# An antibody Fv against a Hyphomonas oceanitis sigma factor

The binder covered a mostly helical surface of the ECF subfamily RNA polymerase sigma-24 factor from Hyphomonas oceanitis, spanning an N-terminal helix, a short loop and several later helices. All structures and binding effects here were computed and would need experimental confirmation.

Target sequence: MTSDQTPSDRRKRVIEAALIESHQDMFRFLKRKLRNESDAKDVLQEFYVKALSRFADLKDEDRLRGWLSQILRSTIADHFRARARTSKALGTYAAEAALLFDDEEIDFVICACLYKMLPTLNPDYADLIWRADLIGVDRSVIADELGLTENALRVKLHRARRAMRKRLEQTCLTCIEHGFFQCACPGADEMRKRVQSAGLPETSRRSASV

Starting design: VH: DVQLQESGPSLVKPSQTLSLTCSVTGDPIRSFAWSWIRKFPGNRLEYMGYVTTMGITNYNPSLKSRISITRDTSKNQYYLDLNSVTTEDTATYYCANGGLIYWGQGTLVTVSA VL: DIVLTQSPATLSVTPGNSVSLSCRASQSVDDDLHWYQQKSHESPRLLIKYTDHLDSGIPSRFRGRGRGTRFRLSINSVETEDFGMYFCQQSEDVFYTFGGGTKLEIK

Here is the predicted structure of the unmutated complex.
Amino acid sequence: MTSDQTPSDRRKRVIEAALIESHQDMFRFLKRKLRNESDAKDVLQEFYVKALSRFADLKDEDRLRGWLSQILRSTIADHFRARARTSKALGTYAAEAALLFDDEEIDFVICACLYKMLPTLNPDYADLIWRADLIGVDRSVIADELGLTENALRVKLHRARRAMRKRLEQTCLTCIEHGFFQCACPGADEMRKRVQSAGLPETSRRSASV
Amino acid sequence: DVQLQESGPSLVKPSQTLSLTCSVTGDPIRSFAWSWIRKFPGNRLEYMGYVTTMGITNYNPSLKSRISITRDTSKNQYYLDLNSVTTEDTATYYCANGGLIYWGQGTLVTVSA
Amino acid sequence: DIVLTQSPATLSVTPGNSVSLSCRASQSVDDDLHWYQQKSHESPRLLIKYTDHLDSGIPSRFRGRGRGTRFRLSINSVETEDFGMYFCQQSEDVFYTFGGGTKLEIK
């Protein structure tokens, strides 16, 4: 009947819908808390760029949920510090801005967004991210339950997190107004450039000279 | 060591619902997700969908709303329902874990008037 | 869907000789490609996971290689128990897909 009836087209639409919903949920949360659409956009963009650029720093023993929550929290704090530097009236509120965002609220929105991304992963990775990164089951318990060595689990978790990073990258490239990944919307080209740069080491040099 | 066994009818009439059971024995803690796969005449394999321990279901869009995968953890069983079958649904049906390491022996289901 | 194209469709070999089977993906699957053997009236058996990691209990005469869109399975000195169907499968996508298979038969 329509072009979206092919298996490839239907699969792509399901993935895109989940990522757009996750992005919109994060944006609505920030917009509500910051009471400013432009600020919410700026904070969300900085959050994604930081998450992608620092993703290699996520350690095996870390939990993705908590790790992303810390990045979001620090991004919000940086936003208020920048505002304080440009306004005397706001100079004393930078530390208080962190208190306006409840740790539980930040954790909840990160968890909800990650949960909505799980159906975009294969079953093996979805289950592993759920147990290791959202619930926080101990690595030794997970390895025991799967009949894996801890090293084999580490490798498998790395693969699952690589898949999740690809989804985060795709989410960064959505357009709030049109809900698609590669659009000509205002700001889309700048965001593509920032996401591309986030894939490179910050202090990248020719490796042989170091 | 996980073992899987499919059970259900070997013959189903067109327009009816194909219902299969996967019985899991051994150590079910070793797997978090369960899958259904089918092999058509001519050796084409198709991944149908999965259910996880957290209850996430995800179905191949080629099957759309015809497919339902459910579980009963008290019985260590997972189920496939495929609605409105046609002769094109004739295949050998397999259950497997999420990583496709453990497979059932397969059950041939023929859809014929 | 990520289409996996296997070649040849049938491969006739005398036991003791070596063979190589091809799997080509329509888009990159990184190293998320796996190989299965299926003998008559049996379930698929995992041979190689993630391109080149032999599953437990699989003989070392099986070897995988590749990355991205091009993958090969090699069988050194084919034994009589090796005859049957071979499938590649990708796990990069949310839904797994399989190749059409290569039948390995005695010459």

Numbering runs sequentially along each chain. Binder residues are marked HC (heavy chain) or LC (light chain), and unmarked residues are the target's. Each variant was built on and compared with the template, the best design so far.

## 1. HC Phe32Lys

The HC Phe32Lys variant was predicted to bind better and became the template. In CDR-H1, the ring had rested against Arg131, Glu145 and Leu146, whereas lysine hydrogen-bonded to the Glu145 backbone. A flexible, polar side chain may have suited this partly charged patch.

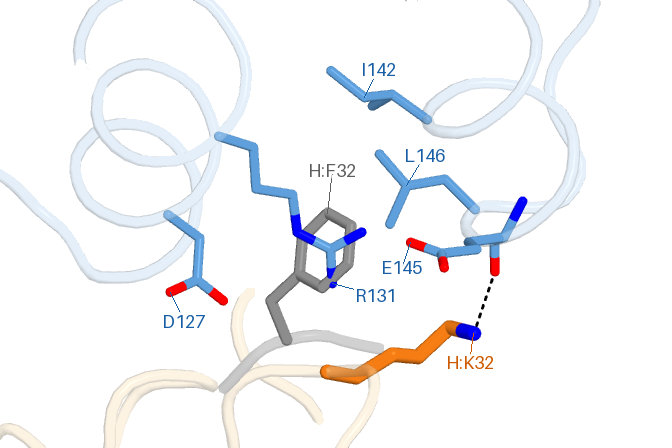
HC Phe32Lys near Arg131, Glu145 and Leu146, with the old side chain gray, the new one orange and target residues blue. Dashes in these pictures mark polar contacts in a single prediction; the discussion ignores those that don't recur across predictions.

## 2. HC Thr53Asn

With HC Thr53Asn, the modelled complex was far weaker. The CDR-H2 threonine had nestled against Asp127, hydrogen-bonding through both side chain and backbone. Asparagine kept only a side-chain bond, suggesting that threonine's compact shape mattered.

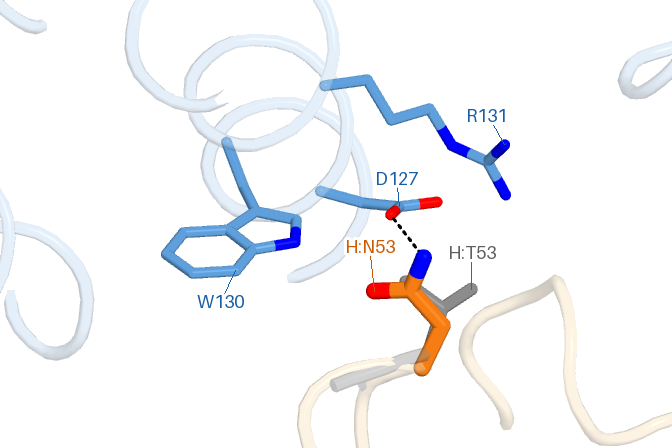
HC Thr53Asn beside Asp127, Trp130 and Arg131.

## 3. HC Gly98Asp

For HC Gly98Asp, predicted binding fell sharply. The CDR-H3 glycine had only grazed Pro123 and Asp124, and the variant could not be placed reliably. Crowding or repulsion from Asp124 was a plausible cause.

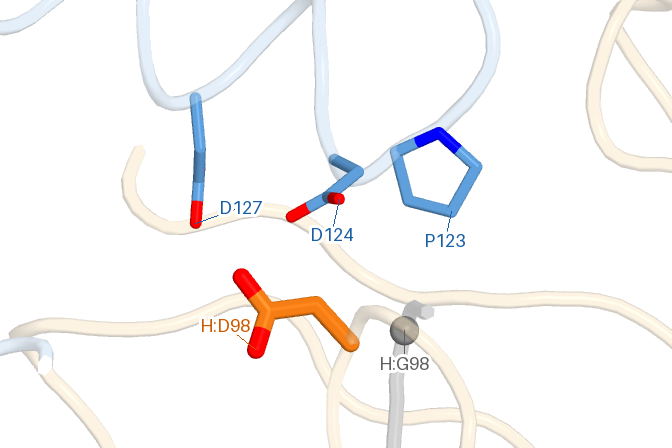
HC Gly98Asp near Pro123, Asp124 and Asp127.

## 4. HC Ser31His

The HC Ser31His variant's predicted engagement strengthened, and it became the template. This CDR-H1 position kept its backbone hydrogen bond to Arg131, while histidine added contact with Glu145, which may have helped.

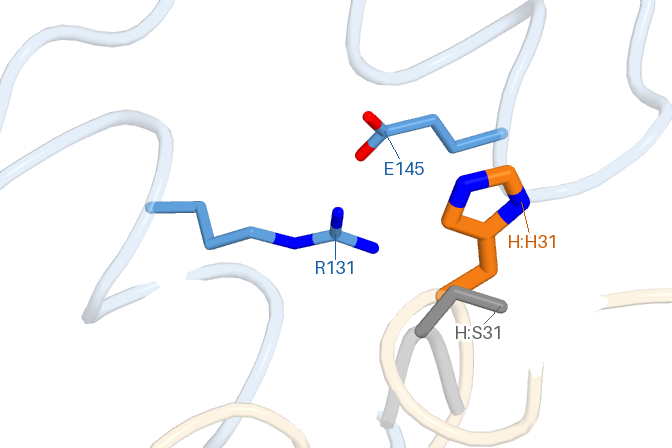
HC Ser31His with Arg131 and Glu145.

## 5. LC Asp31Lys

The LC Asp31Lys variant was predicted to bind far worse. The CDR-L1 aspartate had formed salt bridges with Arg159 and Arg162. Lysine left the binding geometry uncertain, probably because it brought positive charge toward those arginines.

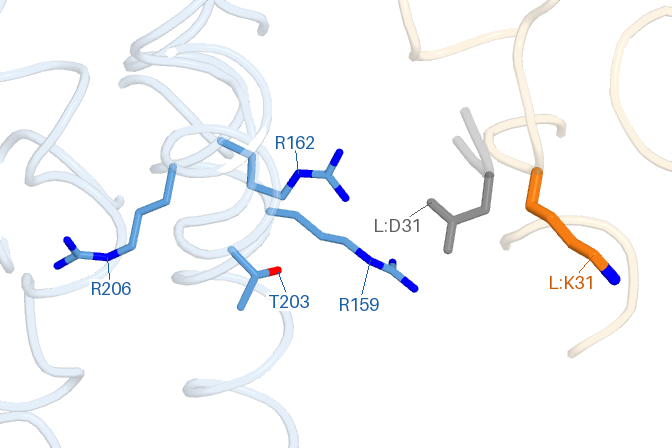
LC Asp31Lys near Arg159 and Arg162.

## 6. LC Tyr96Arg

Introducing LC Tyr96Arg made the computed complex much weaker. The CDR-L3 tyrosine had lain against Asn122 and Pro123, but arginine yielded no dependable arrangement. A charged side chain likely replaced the ring's flat surface poorly.

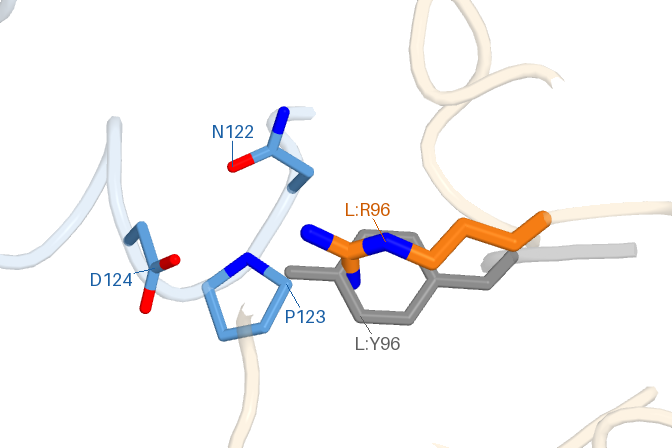
LC Tyr96Arg beside Asn122, Pro123 and Asp124.

## 7. HC His31Tyr

With HC His31Tyr, predicted binding dropped steeply. Tyrosine preserved the backbone bond to Arg131 and the Glu145 contact, while HC Ser62 and HC Lys64 newly reached Pro7 and Arg10, respectively. These contacts did not explain the loss.

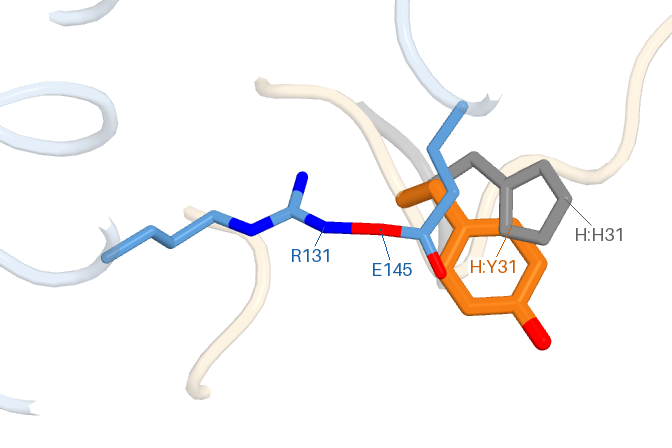
HC His31Tyr with Arg131 and Glu145.

## 8. HC His31Gln

The HC His31Gln variant's modelled engagement faded markedly. Glutamine also retained the Arg131 and Glu145 interactions, and HC Met54 gained contact with Leu118. Reaching Glu145 was evidently not enough, and histidine's advantage remained unexplained.

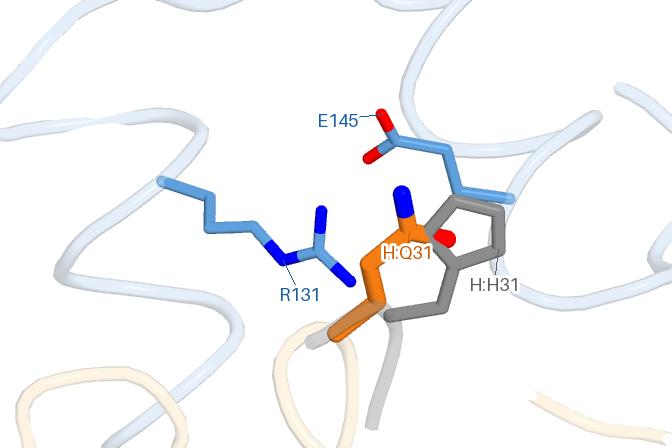
HC His31Gln with Arg131 and Glu145.

## 9. HC Asn58Leu

The HC Asn58Leu variant was expected to bind far worse. The CDR-H2 asparagine had touched Pro119 and hydrogen-bonded to its backbone. Leucine's side chain cannot donate that bond, which may be why no reliable binding mode emerged.

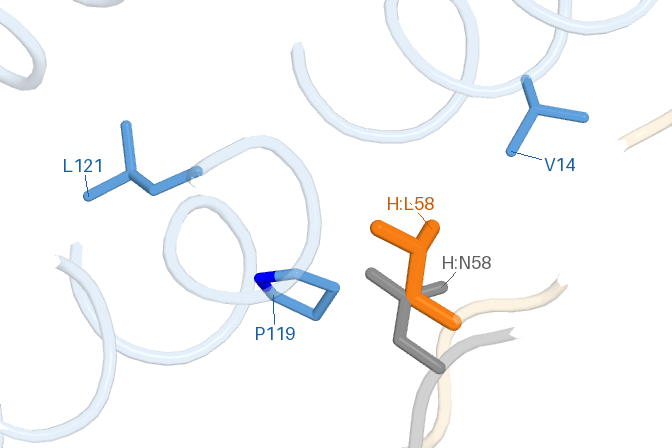
HC Asn58Leu near Val14, Pro119 and Leu121.

## 10. HC Asn58Ile

HC Asn58Ile gave a far weaker predicted complex. Isoleucine still touched Pro119 but lacked the hydrogen bond. Contacts from HC Ala33 to Pro123 and HC Tyr50 to Asn122 also disappeared, as did the HC Thr53 backbone bond to Asp127. The asparagine seemed to help position its neighbours.

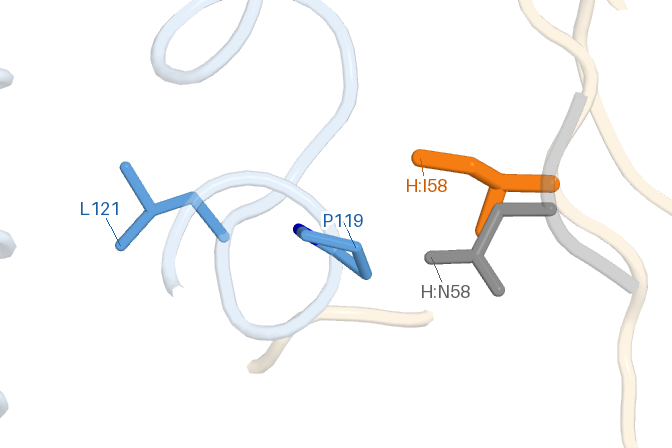
HC Asn58Ile beside Pro119 and Leu121.

## 11. LC Asp93Glu

For LC Asp93Glu, computed binding went down. The CDR-L3 aspartate had formed a salt bridge against Arg11, whereas glutamate merely brushed Asn122. New contacts from HC Lys64 to Arg10 and LC Asp1 to Arg11 did not compensate. The longer acid apparently fitted less well.

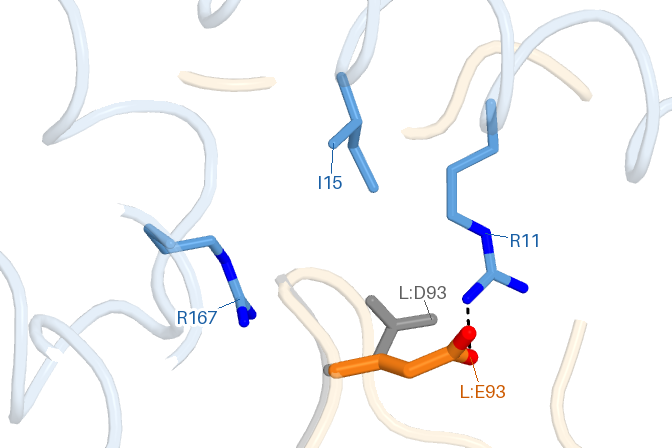
LC Asp93Glu near Arg11, Ile15 and Arg167.

## 12. LC Asp93Asn and LC Val94Ala

With LC Asp93Asn and LC Val94Ala together, predicted engagement intensified, and both entered the template. LC Asn93 traded the Arg11 salt bridge for contact with Ile15. LC Ala94 gave up valine's contacts with Arg11 and Ile15, stayed against Thr120 and Leu121, and gained a backbone-to-backbone hydrogen bond with Thr120.

Arg11 gained a hydrogen bond from HC Asn60 and contact with LC Asp1, which also swapped its backbone bond to Ser8 for simple contact. The bonds from HC His31 to Arg131 and HC Lys32 to Glu145 were lost. CDR-L3 may have settled closer, but neither mutation could be credited alone.

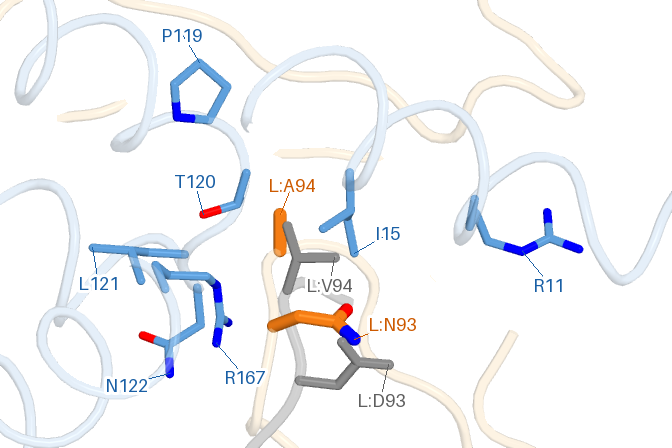
LC Asp93Asn and LC Val94Ala near Arg11, Ile15, Thr120 and Leu121.

## 13. LC Asp32Glu

The LC Asp32Glu variant was predicted to bind about equally well and was not retained. This CDR-L1 acid kept its Tyr125 hydrogen bond and Arg162 salt bridge, and added a bridge to Arg159. HC His31 regained its Arg131 bond while LC Ser28 lost its backbone bond to Lys166, so the changes perhaps cancelled.

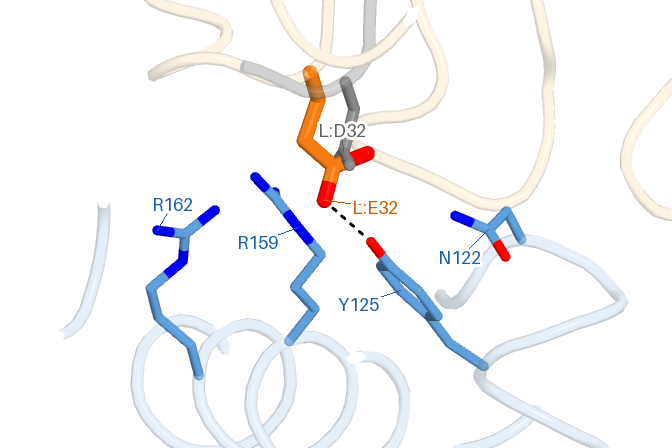
LC Asp32Glu with Tyr125, Arg159 and Arg162.

## 14. LC Asp30Glu

Introducing LC Asp30Glu left the modelled affinity essentially unchanged, and the template stood. Glutamate exchanged aspartate's Lys166 salt bridge for contact with Arg162, suggesting that this particular CDR-L1 pairing was replaceable.

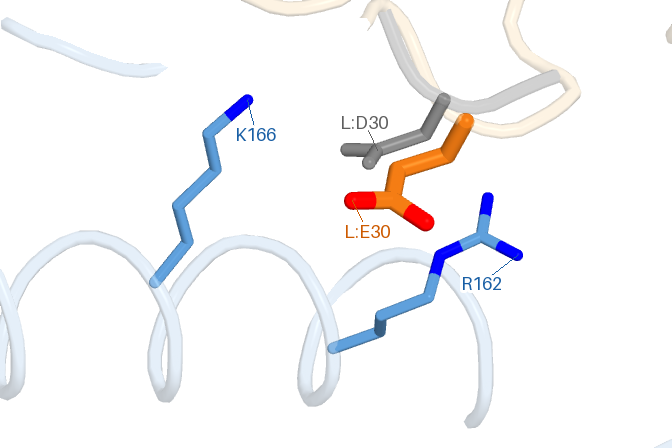
LC Asp30Glu near Arg162 and Lys166.

## 15. LC Asn93Ile and LC Tyr96Glu

For LC Asn93Ile with LC Tyr96Glu, predicted binding declined. Isoleucine kept the Ile15 contact and reached Arg167, while glutamate kept Asn122 but lost Pro123. LC Phe95 left Val14 and Ile15, LC Asp30 switched its salt bridge from Lys166 to Arg162, and HC Asn58 gained contact with Pro119. Losing the ring may have hurt, as in variant 6, but the mutations were not separated.

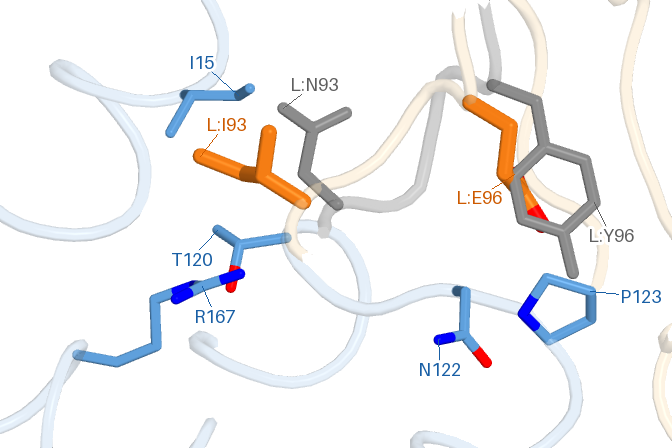
LC Asn93Ile and LC Tyr96Glu near Ile15, Asn122, Pro123 and Arg167.

## The final design

Variant 12 was the best overall, carrying HC Ser31His, HC Phe32Lys, LC Asp93Asn and LC Val94Ala. It was predicted to bind far better than the starting design, with a confidently modelled interface.

Final sequence: VH: DVQLQESGPSLVKPSQTLSLTCSVTGDPIRHKAWSWIRKFPGNRLEYMGYVTTMGITNYNPSLKSRISITRDTSKNQYYLDLNSVTTEDTATYYCANGGLIYWGQGTLVTVSA VL: DIVLTQSPATLSVTPGNSVSLSCRASQSVDDDLHWYQQKSHESPRLLIKYTDHLDSGIPSRFRGRGRGTRFRLSINSVETEDFGMYFCQQSENAFYTFGGGTKLEIK

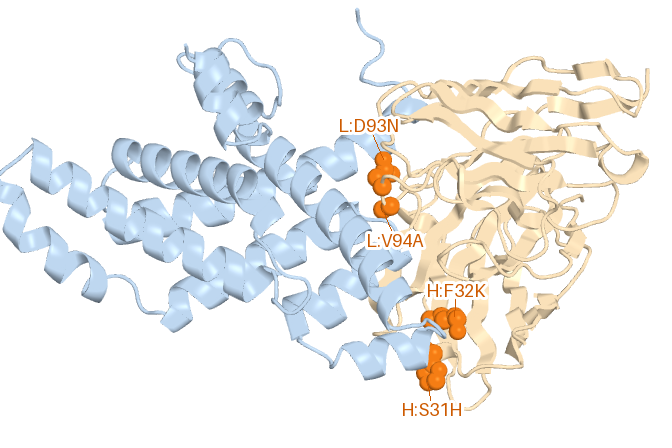
The final complex, with the target pale blue, the binder pale orange and side chains differing from the start as orange spheres.

## What the target wanted

Along Pro119 to Asp127, the predictions favored hydrogen bonding and close fit: HC Asn58 at the Pro119 backbone, HC Thr53 at Asp127, the LC Tyr96 ring against Pro123, and glycine at HC 98. Facing Arg159, Arg162 and Lys166, they favored acidic CDR-L1 residues, notably LC Asp31, with either acid tolerated at LC 30 and LC 32. HC His31 and HC Lys32 suited the Glu145 and Leu146 patch, while LC Asn93 and LC Ala94 worked as a pair against Ile15, Thr120 and Leu121.

The predictions argued against positive charge at LC 31, charged replacements for LC Tyr96, aliphatic residues at HC 58, aspartate at HC 98, asparagine at HC 53, glutamate at LC 93, and tyrosine or glutamine at HC 31. Extra contacts alone did not guarantee better predicted binding.